# Shaping a minibinder against a biotin/lipoyl-binding protein

A lysine flanked by two methionines, the motif on which biotin carrier domains typically hold their cofactor, marked this site on a biotin/lipoyl-binding protein from an Anaerolineae bacterium.

Target sequence: MTMVTVTVDGQQFQVDVTSSLTHNDDLTVICKGQLRHVSVSSIESVEQIEWVVIDGRPYEVVVDPNLRWIKVFDGLHQIEVQDRSISLARPVSGDGRVKAPIPGLVVRLCVELGDEVAVGEPLLVLEAMKMENEILAPRSGKVTELNVSEGTSVKLGDLLVEIS

Starting minibinder, 90 residues: MEKEYQIIVEYEGKDKLSIAEIKYILKNALASVDDDGDYIFVSIDYIVKDENGEEKPRGVYIWLKSLEDIDKMGEPKPLKNLKYIHTELN

Predicted complex (target, then binder):
Amino acid sequence: MTMVTVTVDGQQFQVDVTSSLTHNDDLTVICKGQLRHVSVSSIESVEQIEWVVIDGRPYEVVVDPNLRWIKVFDGLHQIEVQDRSISLARPVSGDGRVKAPIPGLVVRLCVELGDEVAVGEPLLVLEAMKMENEILAPRSGKVTELNVSEGTSVKLGDLLVEIS
Amino acid sequence: MEKEYQIIVEYEGKDKLSIAEIKYILKNALASVDDDGDYIFVSIDYIVKDENGEEKPRGVYIWLKSLEDIDKMGEPKPLKNLKYIHTELN
């Protein structure tokens, strides 16, 4: 799993990417709290990517080998890619931002993006060693960000879920 | 800031703790904690014993903005003879 910030023409997007366990060219991408299934035409090099399939719909692309621009149907777009894991690890816990209390593997998601949850409702289960750990909702609200999927390995402090 | 508590619960059930039972544990273990505006991070550790007698460790994690948020967890379900160790880690 990879969490990055991508800037496209000056607009920032928080993007989480998880590779398929069986097919490296199949990706699960979370952007603006929405989960997308993405397939790429090449996994060997960026400049060899000629198309991507997002939720079953193909798009032709040309990607700058230095990741400074991308060309799609409506033109050329400036891009910048940054690792956002440090900026997501604020020193003080925010209201409704649920961070990993331990490193581990997400073995079960109990909620989906857009779900209404109550205080104490299970959000997900992390496995560390042989121990399953339920992560409970710290407040009532709507799941507005879901930054992990089943099979994601997380580090201490990784943002998992946001409830607003 | 954030206060951290660990609660280790003596538990004799075969099923994981329910939300109602977790509420009961929180209300008892945190009854003497002052609500001074800090977030409260709580871990609850216990062991279930399945039908084959196999012990399986379980954990629960919750952040609370205030102790009043515990009251929002629905109706508590009492655990008879609740025994636990309450440790403040920070």

All structures and outcomes described here were predicted by a model, and none was measured in an experiment.

The binder's third strand ran alongside the target strand that follows this lysine, Lys130. Binder Gly59 and Tyr61 made backbone hydrogen bonds with target Glu132, Glu134 and Leu136. Each variant was made by editing the running best, initially the starting binder.

## The paired strands and their neighbours

The first variant changed valine 60 to phenylalanine, tryptophan 63 to methionine and lysine 72 to aspartate. Predicted binding was much weaker. Binder Val60 had rested on target Leu136, Trp63 on target Val98 and Pro101, and Lys72 on target Val119. No reliable pose emerged to show which change mattered.

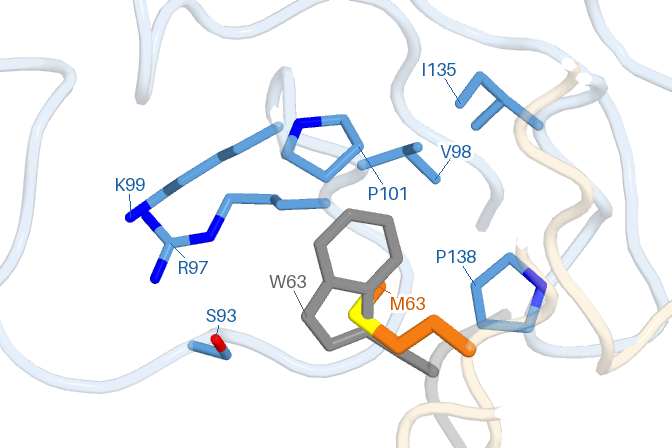
Tryptophan 63 to methionine, overlaid on the earlier pose, with the old side chain gray, the new one orange and target residues, including Val98 and Pro101, blue. Each close-up shows one of several predicted models, with close polar atoms joined by dashes; some don't hold up in repeat predictions, and the text doesn't count them.

Changing valine 60 to proline and tyrosine 61 to leucine had a strongly negative predicted effect. Binder Tyr61 had nestled among target Pro101, Ile102, Asn133 and Ile135. The variant could not be placed confidently; proline may have distorted the strand, or leucine covered too little surface.

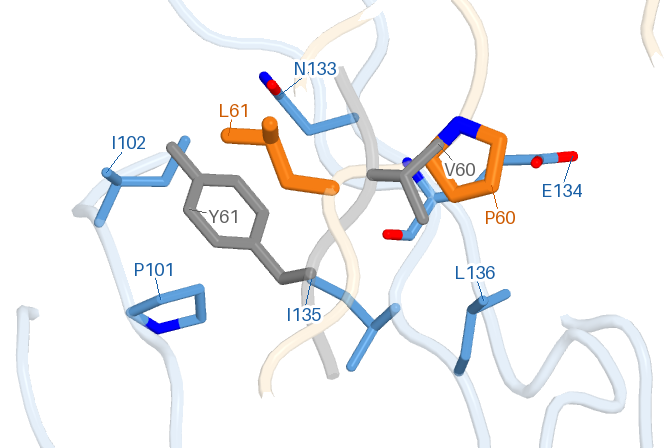
Valine 60 to proline and tyrosine 61 to leucine, on the earlier pose beside target Pro101, Ile135 and Leu136.

With glutamate 2 to alanine, tyrosine 39 to arginine and proline 57 to phenylalanine, the design was predicted to bind far worse. Binder Tyr39 had lain against target Gly94 and Pro57 against target Met131, while Glu2 grazed target Ser93. The new pose was too uncertain to explain the loss.

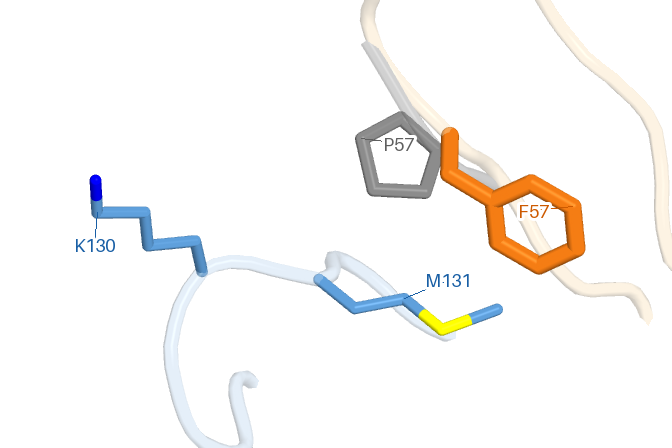
Proline 57 to phenylalanine, on the earlier pose near target Lys130 and Met131.

Glutamate 2 to lysine with glycine 59 to glutamate was expected to reduce affinity sharply. Binder Gly59 had paired with the backbone of target Glu132 and Glu134. No dependable pose was found, but adding an acidic side chain beside these glutamates could cause both crowding and repulsion.

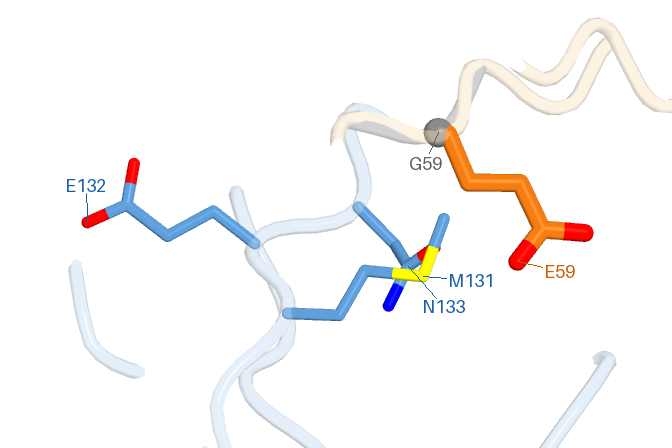
Glycine 59 to glutamate, on the earlier pose by target Met131, Glu132 and Asn133.

Lysine 16 to leucine and phenylalanine 41 to lysine made predicted binding much weaker. Binder Lys16 had formed a salt bridge with target Glu134, and Phe41 had covered target Pro101. The edits removed a complementary charge and put a charge on a nonpolar contact, which may explain why no convincing pose remained.

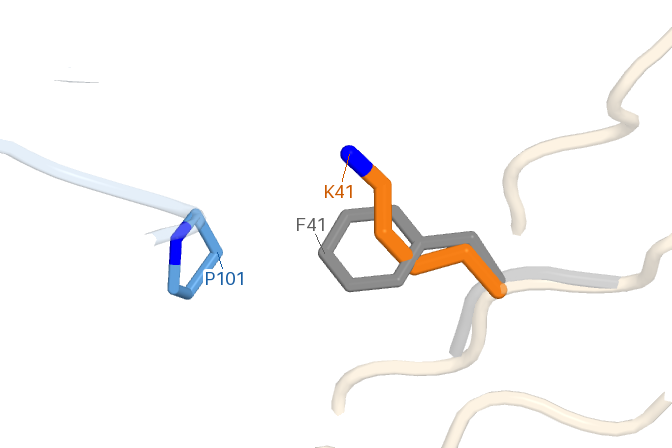
Phenylalanine 41 to lysine, on the earlier pose next to target Pro101.

## Across the binder's second and third strands

Aspartate 45 to histidine with isoleucine 62 to leucine was expected to enhance affinity. Binder Asp45 had only brushed target Met131, whereas His45 packed against target Trp69 and hydrogen-bonded to it. Leu62 kept isoleucine's contact with target Leu136. Elsewhere, binder Gln6 gained a hydrogen bond to the backbone of target Arg68, and binder Ile47 and Leu89 met target Leu76 and Arg68, respectively. The broader interface plausibly helped, though neither edit was tested alone. This variant became the running best.

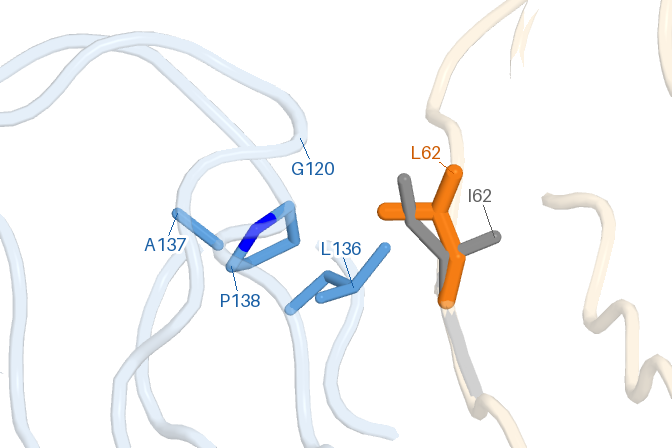
Isoleucine 62 to leucine near target Leu136 and Pro138, with the old binder overlaid on the new pose.

The predicted effect of arginine 58 to glutamine, valine 60 to phenylalanine and isoleucine 85 to valine was strongly negative. Neutral Gln58 gave up the binder arginine's salt bridge with target Glu132, although binder Lys16 gained one. Binder Phe60 touched target Glu134 and Leu136, but Ile22 lost its hold on that leucine, perhaps displaced by the ring. Val85 lost a marginal contact with target Gln78.

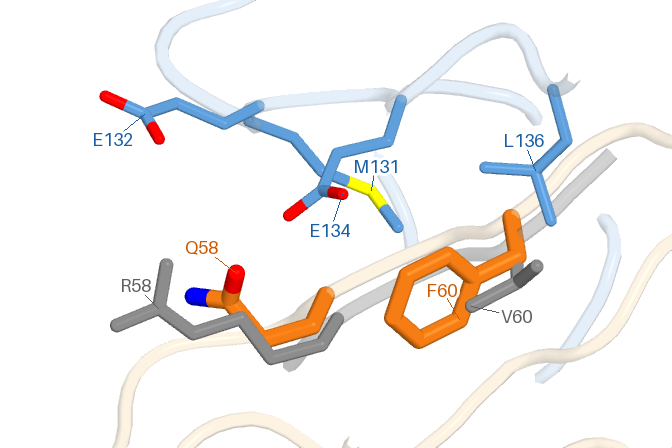
Arginine 58 to glutamine and valine 60 to phenylalanine, with target Glu132, Glu134 and Leu136.

A variant carrying tyrosine 46 to glutamate and glutamate 55 to arginine was predicted to bind far worse. Binder Tyr46 had skimmed target Leu76, and Glu55 had formed a salt bridge with target Lys71. Reversing that charge may have introduced repulsion, though there was no trustworthy pose to check.

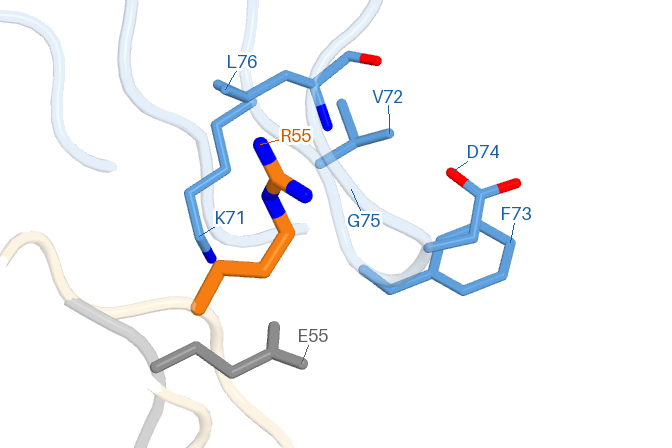
Glutamate 55 to arginine, on the earlier pose near target Lys71 and Asp74.

Predicted binding was much weaker after tyrosine 39 to phenylalanine and glycine 59 to proline, and the pose was unresolved. The first edit only removed a hydroxyl near target Gly94. Proline seemed the likelier cause, since it lacks the backbone hydrogen that glycine could donate in strand pairing.

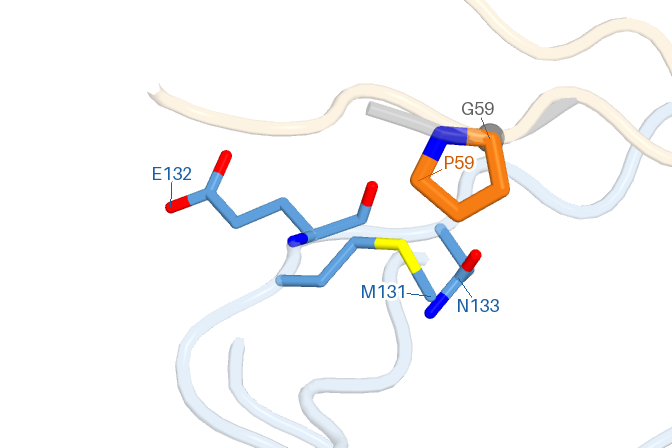
Glycine 59 to proline, on the earlier pose beside target Met131, Glu132 and Asn133.

Arginine 58 to lysine with methionine 73 to leucine was expected to reduce affinity greatly. Binder Lys58 preserved the salt bridge to target Glu132 but not arginine's packing. Leu73 retained target Val119 while losing Gly120, and binder Ile22 left target Leu136. These modest changes did not fully explain so large a drop.

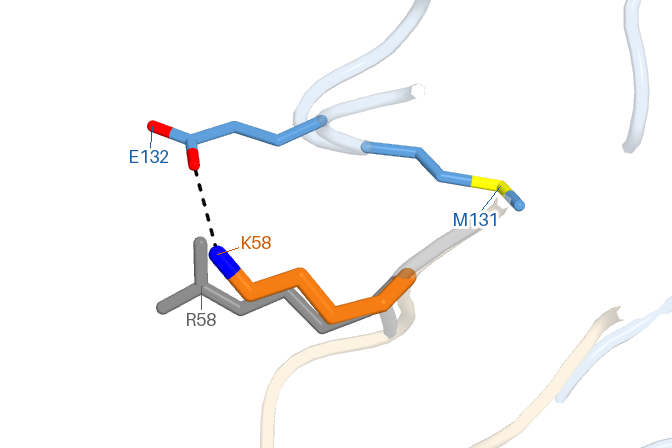
Arginine 58 to lysine, with target Met131 and Glu132.

Together, lysine 3 to threonine, tyrosine 39 to tryptophan and glutamate 55 to methionine had a negative predicted effect. Binder position 3 made no lasting contact either way. Despite its size, Trp39 only grazed the target loop around Gly94, and uncharged Met55 lost the salt bridge to target Lys71. Binder Gln6 also lost its hydrogen bond to target Arg68.

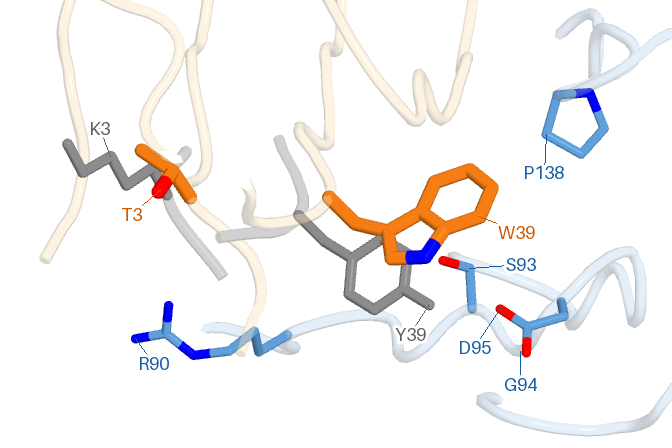
Tyrosine 39 to tryptophan and lysine 3 to threonine, with target Ser93, Gly94 and Asp95.

## The first strand and the wider sheet

Glutamate 4 to aspartate with glutamine 6 to valine left predicted binding essentially unchanged. The binder's shorter acid kept the salt bridges to target Arg68 and Arg90. Val6 still leaned on target Arg68, without a hydrogen bond, and binder Leu89 gained a contact with target Glu80. The edits were not carried forward.

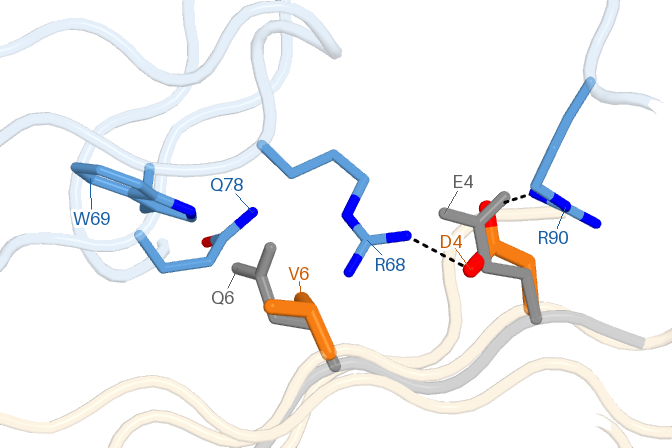
Glutamate 4 to aspartate and glutamine 6 to valine, with target Arg68 and Arg90.

Combining isoleucine 47 to valine, arginine 58 to lysine and tyrosine 61 to glutamate gave far weaker predicted binding. Binder Glu61 kept the backbone pairing but lost target Ile102 and Asn133, Val47 lost target Lys71 and Gly75, and Lys58 kept only its salt bridge. Binder Trp63 moved from target Pro101 toward the Arg90 loop. Strand pairing apparently could not make up for thinner side-chain packing.

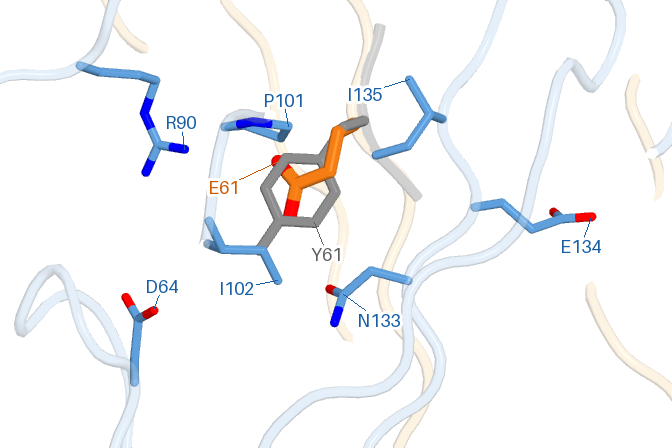
Tyrosine 61 to glutamate, among target Pro101, Ile102, Asn133 and Ile135.

For glutamine 6 to tyrosine, isoleucine 8 to asparagine and tyrosine 39 to histidine, the predicted effect was strongly negative. Binder Tyr6 lost target Arg68, and polar Asn8 lost isoleucine's packing against target Leu76 and Gln78. The pose shifted, bringing His39 to target Val92 and costing binder Glu4 and His45 some of their contacts.

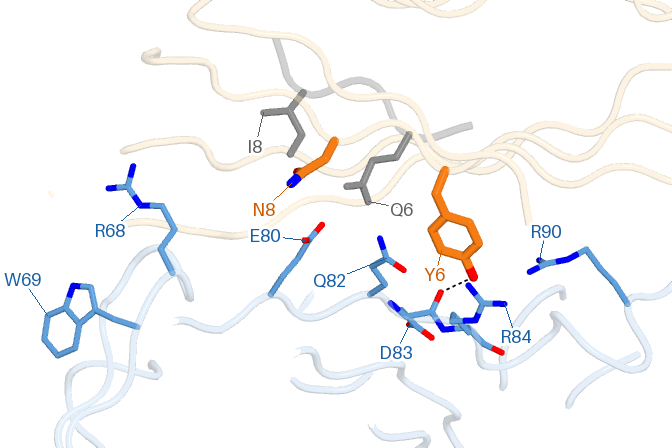
Glutamine 6 to tyrosine and isoleucine 8 to asparagine, with target Arg68, Trp69 and Arg90.

Glutamate 2 to alanine, glutamate 55 to methionine and valine 60 to alanine were together expected to reduce affinity. Binder Ala60 still reached target Leu136, but Ala2 made no stable contact and the salt bridge to target Lys71 disappeared. As the binder shifted, its Trp63 traded target Pro101 for Arg90 and Pro91.

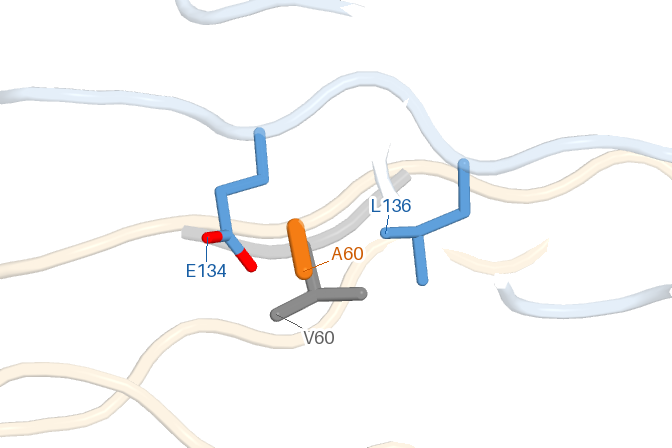
Valine 60 to alanine near target Glu134 and Leu136, with the old binder overlaid on the new pose.

With glutamate 55 to histidine and leucine 89 to phenylalanine, the design was predicted to bind much worse. Neither replacement engaged the target steadily, so the bridge to target Lys71 and the leucine's packing against target Arg68 vanished. Binder Gln6 lost its hydrogen bond to that arginine too.

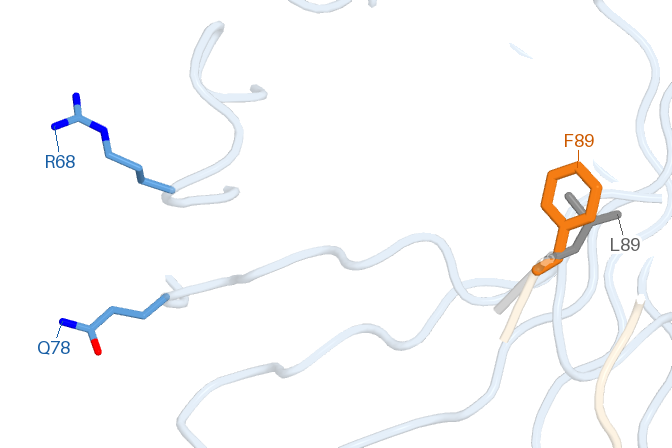
Leucine 89 to phenylalanine, with target Arg68 and Gln78.

## The target loops around Arg90 and Gly120

Glutamate 2 to leucine, glutamine 6 to serine and isoleucine 19 to threonine had a positive predicted effect. Binder Leu2 packed against target Arg90, whose long side chain offers nonpolar surface that glutamate had scarcely touched. Ser6 left target Arg68 and made a backbone hydrogen bond to target Gln78. In the binder's first helix, Thr19 exchanged contact with target Pro122 for packing and a hydrogen bond at the target's Gly120 backbone. These gains perhaps outweighed the lost packing of binder Arg58 against target Glu132. All three edits entered the running best.

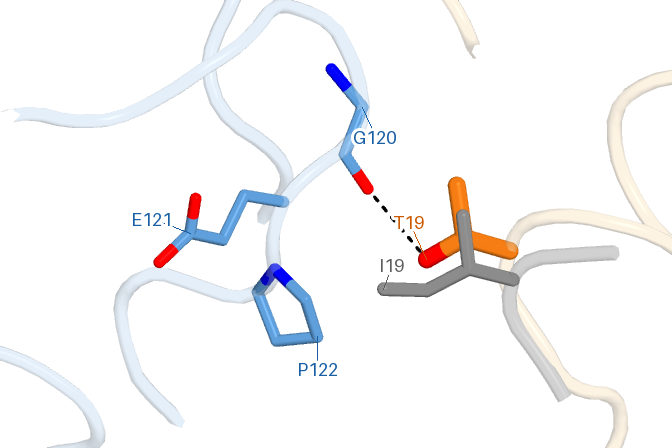
Isoleucine 19 to threonine, beside target Gly120, Glu121 and Pro122.

Aspartate 34 to asparagine with tryptophan 63 to glutamine made predicted binding stronger. Binder loop position 34 had no persistent target contact before or after. Trp63 had by then hydrogen-bonded to the backbone of target Pro91 and touched target Ser93 and Pro101. Gln63 kept that bond, added one to the target's Ser93 backbone and swapped target Pro101 for Val92. A flexible amide may suit this loop, although removing the charge at binder position 34 could also have contributed. Both edits were kept.

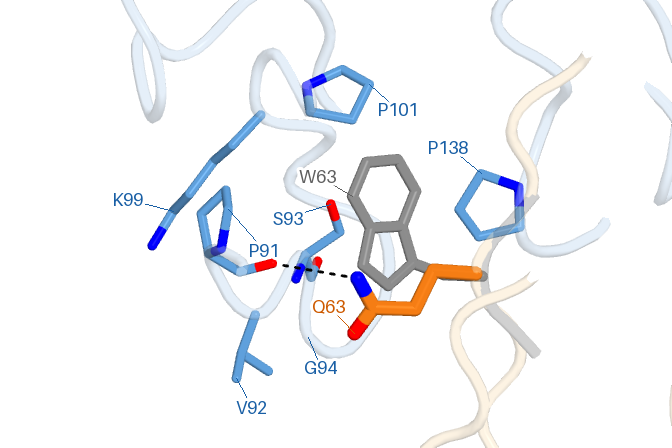
Tryptophan 63 to glutamine, with target Pro91, Val92, Ser93 and Pro101.

## The whole interface

That last variant was the overall best, predicted to bind far better than the start. It carried Leu2, Ser6, Thr19, Asn34, His45, Leu62 and Gln63.

Final sequence: MLKEYSIIVEYEGKDKLSTAEIKYILKNALASVNDDGDYIFVSIHYIVKDENGEEKPRGVYLQLKSLEDIDKMGEPKPLKNLKYIHTELN

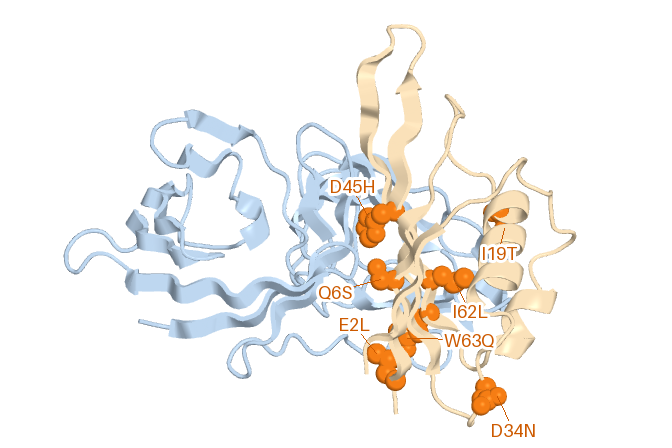
The final complex, with the target pale blue, the binder pale orange and side chains that differ from the start as orange spheres.

Because edits always came in groups, preferences at single positions remained inferences. The predictions favored a binder strand paired with target Glu132 through Leu136, with glycine at 59, tyrosine at 61 and aliphatic side chains at 60 and 62. Around it, they favored nonpolar packing from binder Leu2, Ile8, Ile22, Phe41, Ile47, Met73 and Leu89, an acid at 4 facing the target's arginines, and Lys16 opposite target Glu134. At the edges, they favored hydrogen-bonding side chains at binder positions 19, 45 and 63.

The predictions disfavored variants that put proline at binder position 59 or 60, bulk at 60 or charge at 41, 59 or 61, along with every variant that replaced binder Tyr39, Glu55 or Arg58.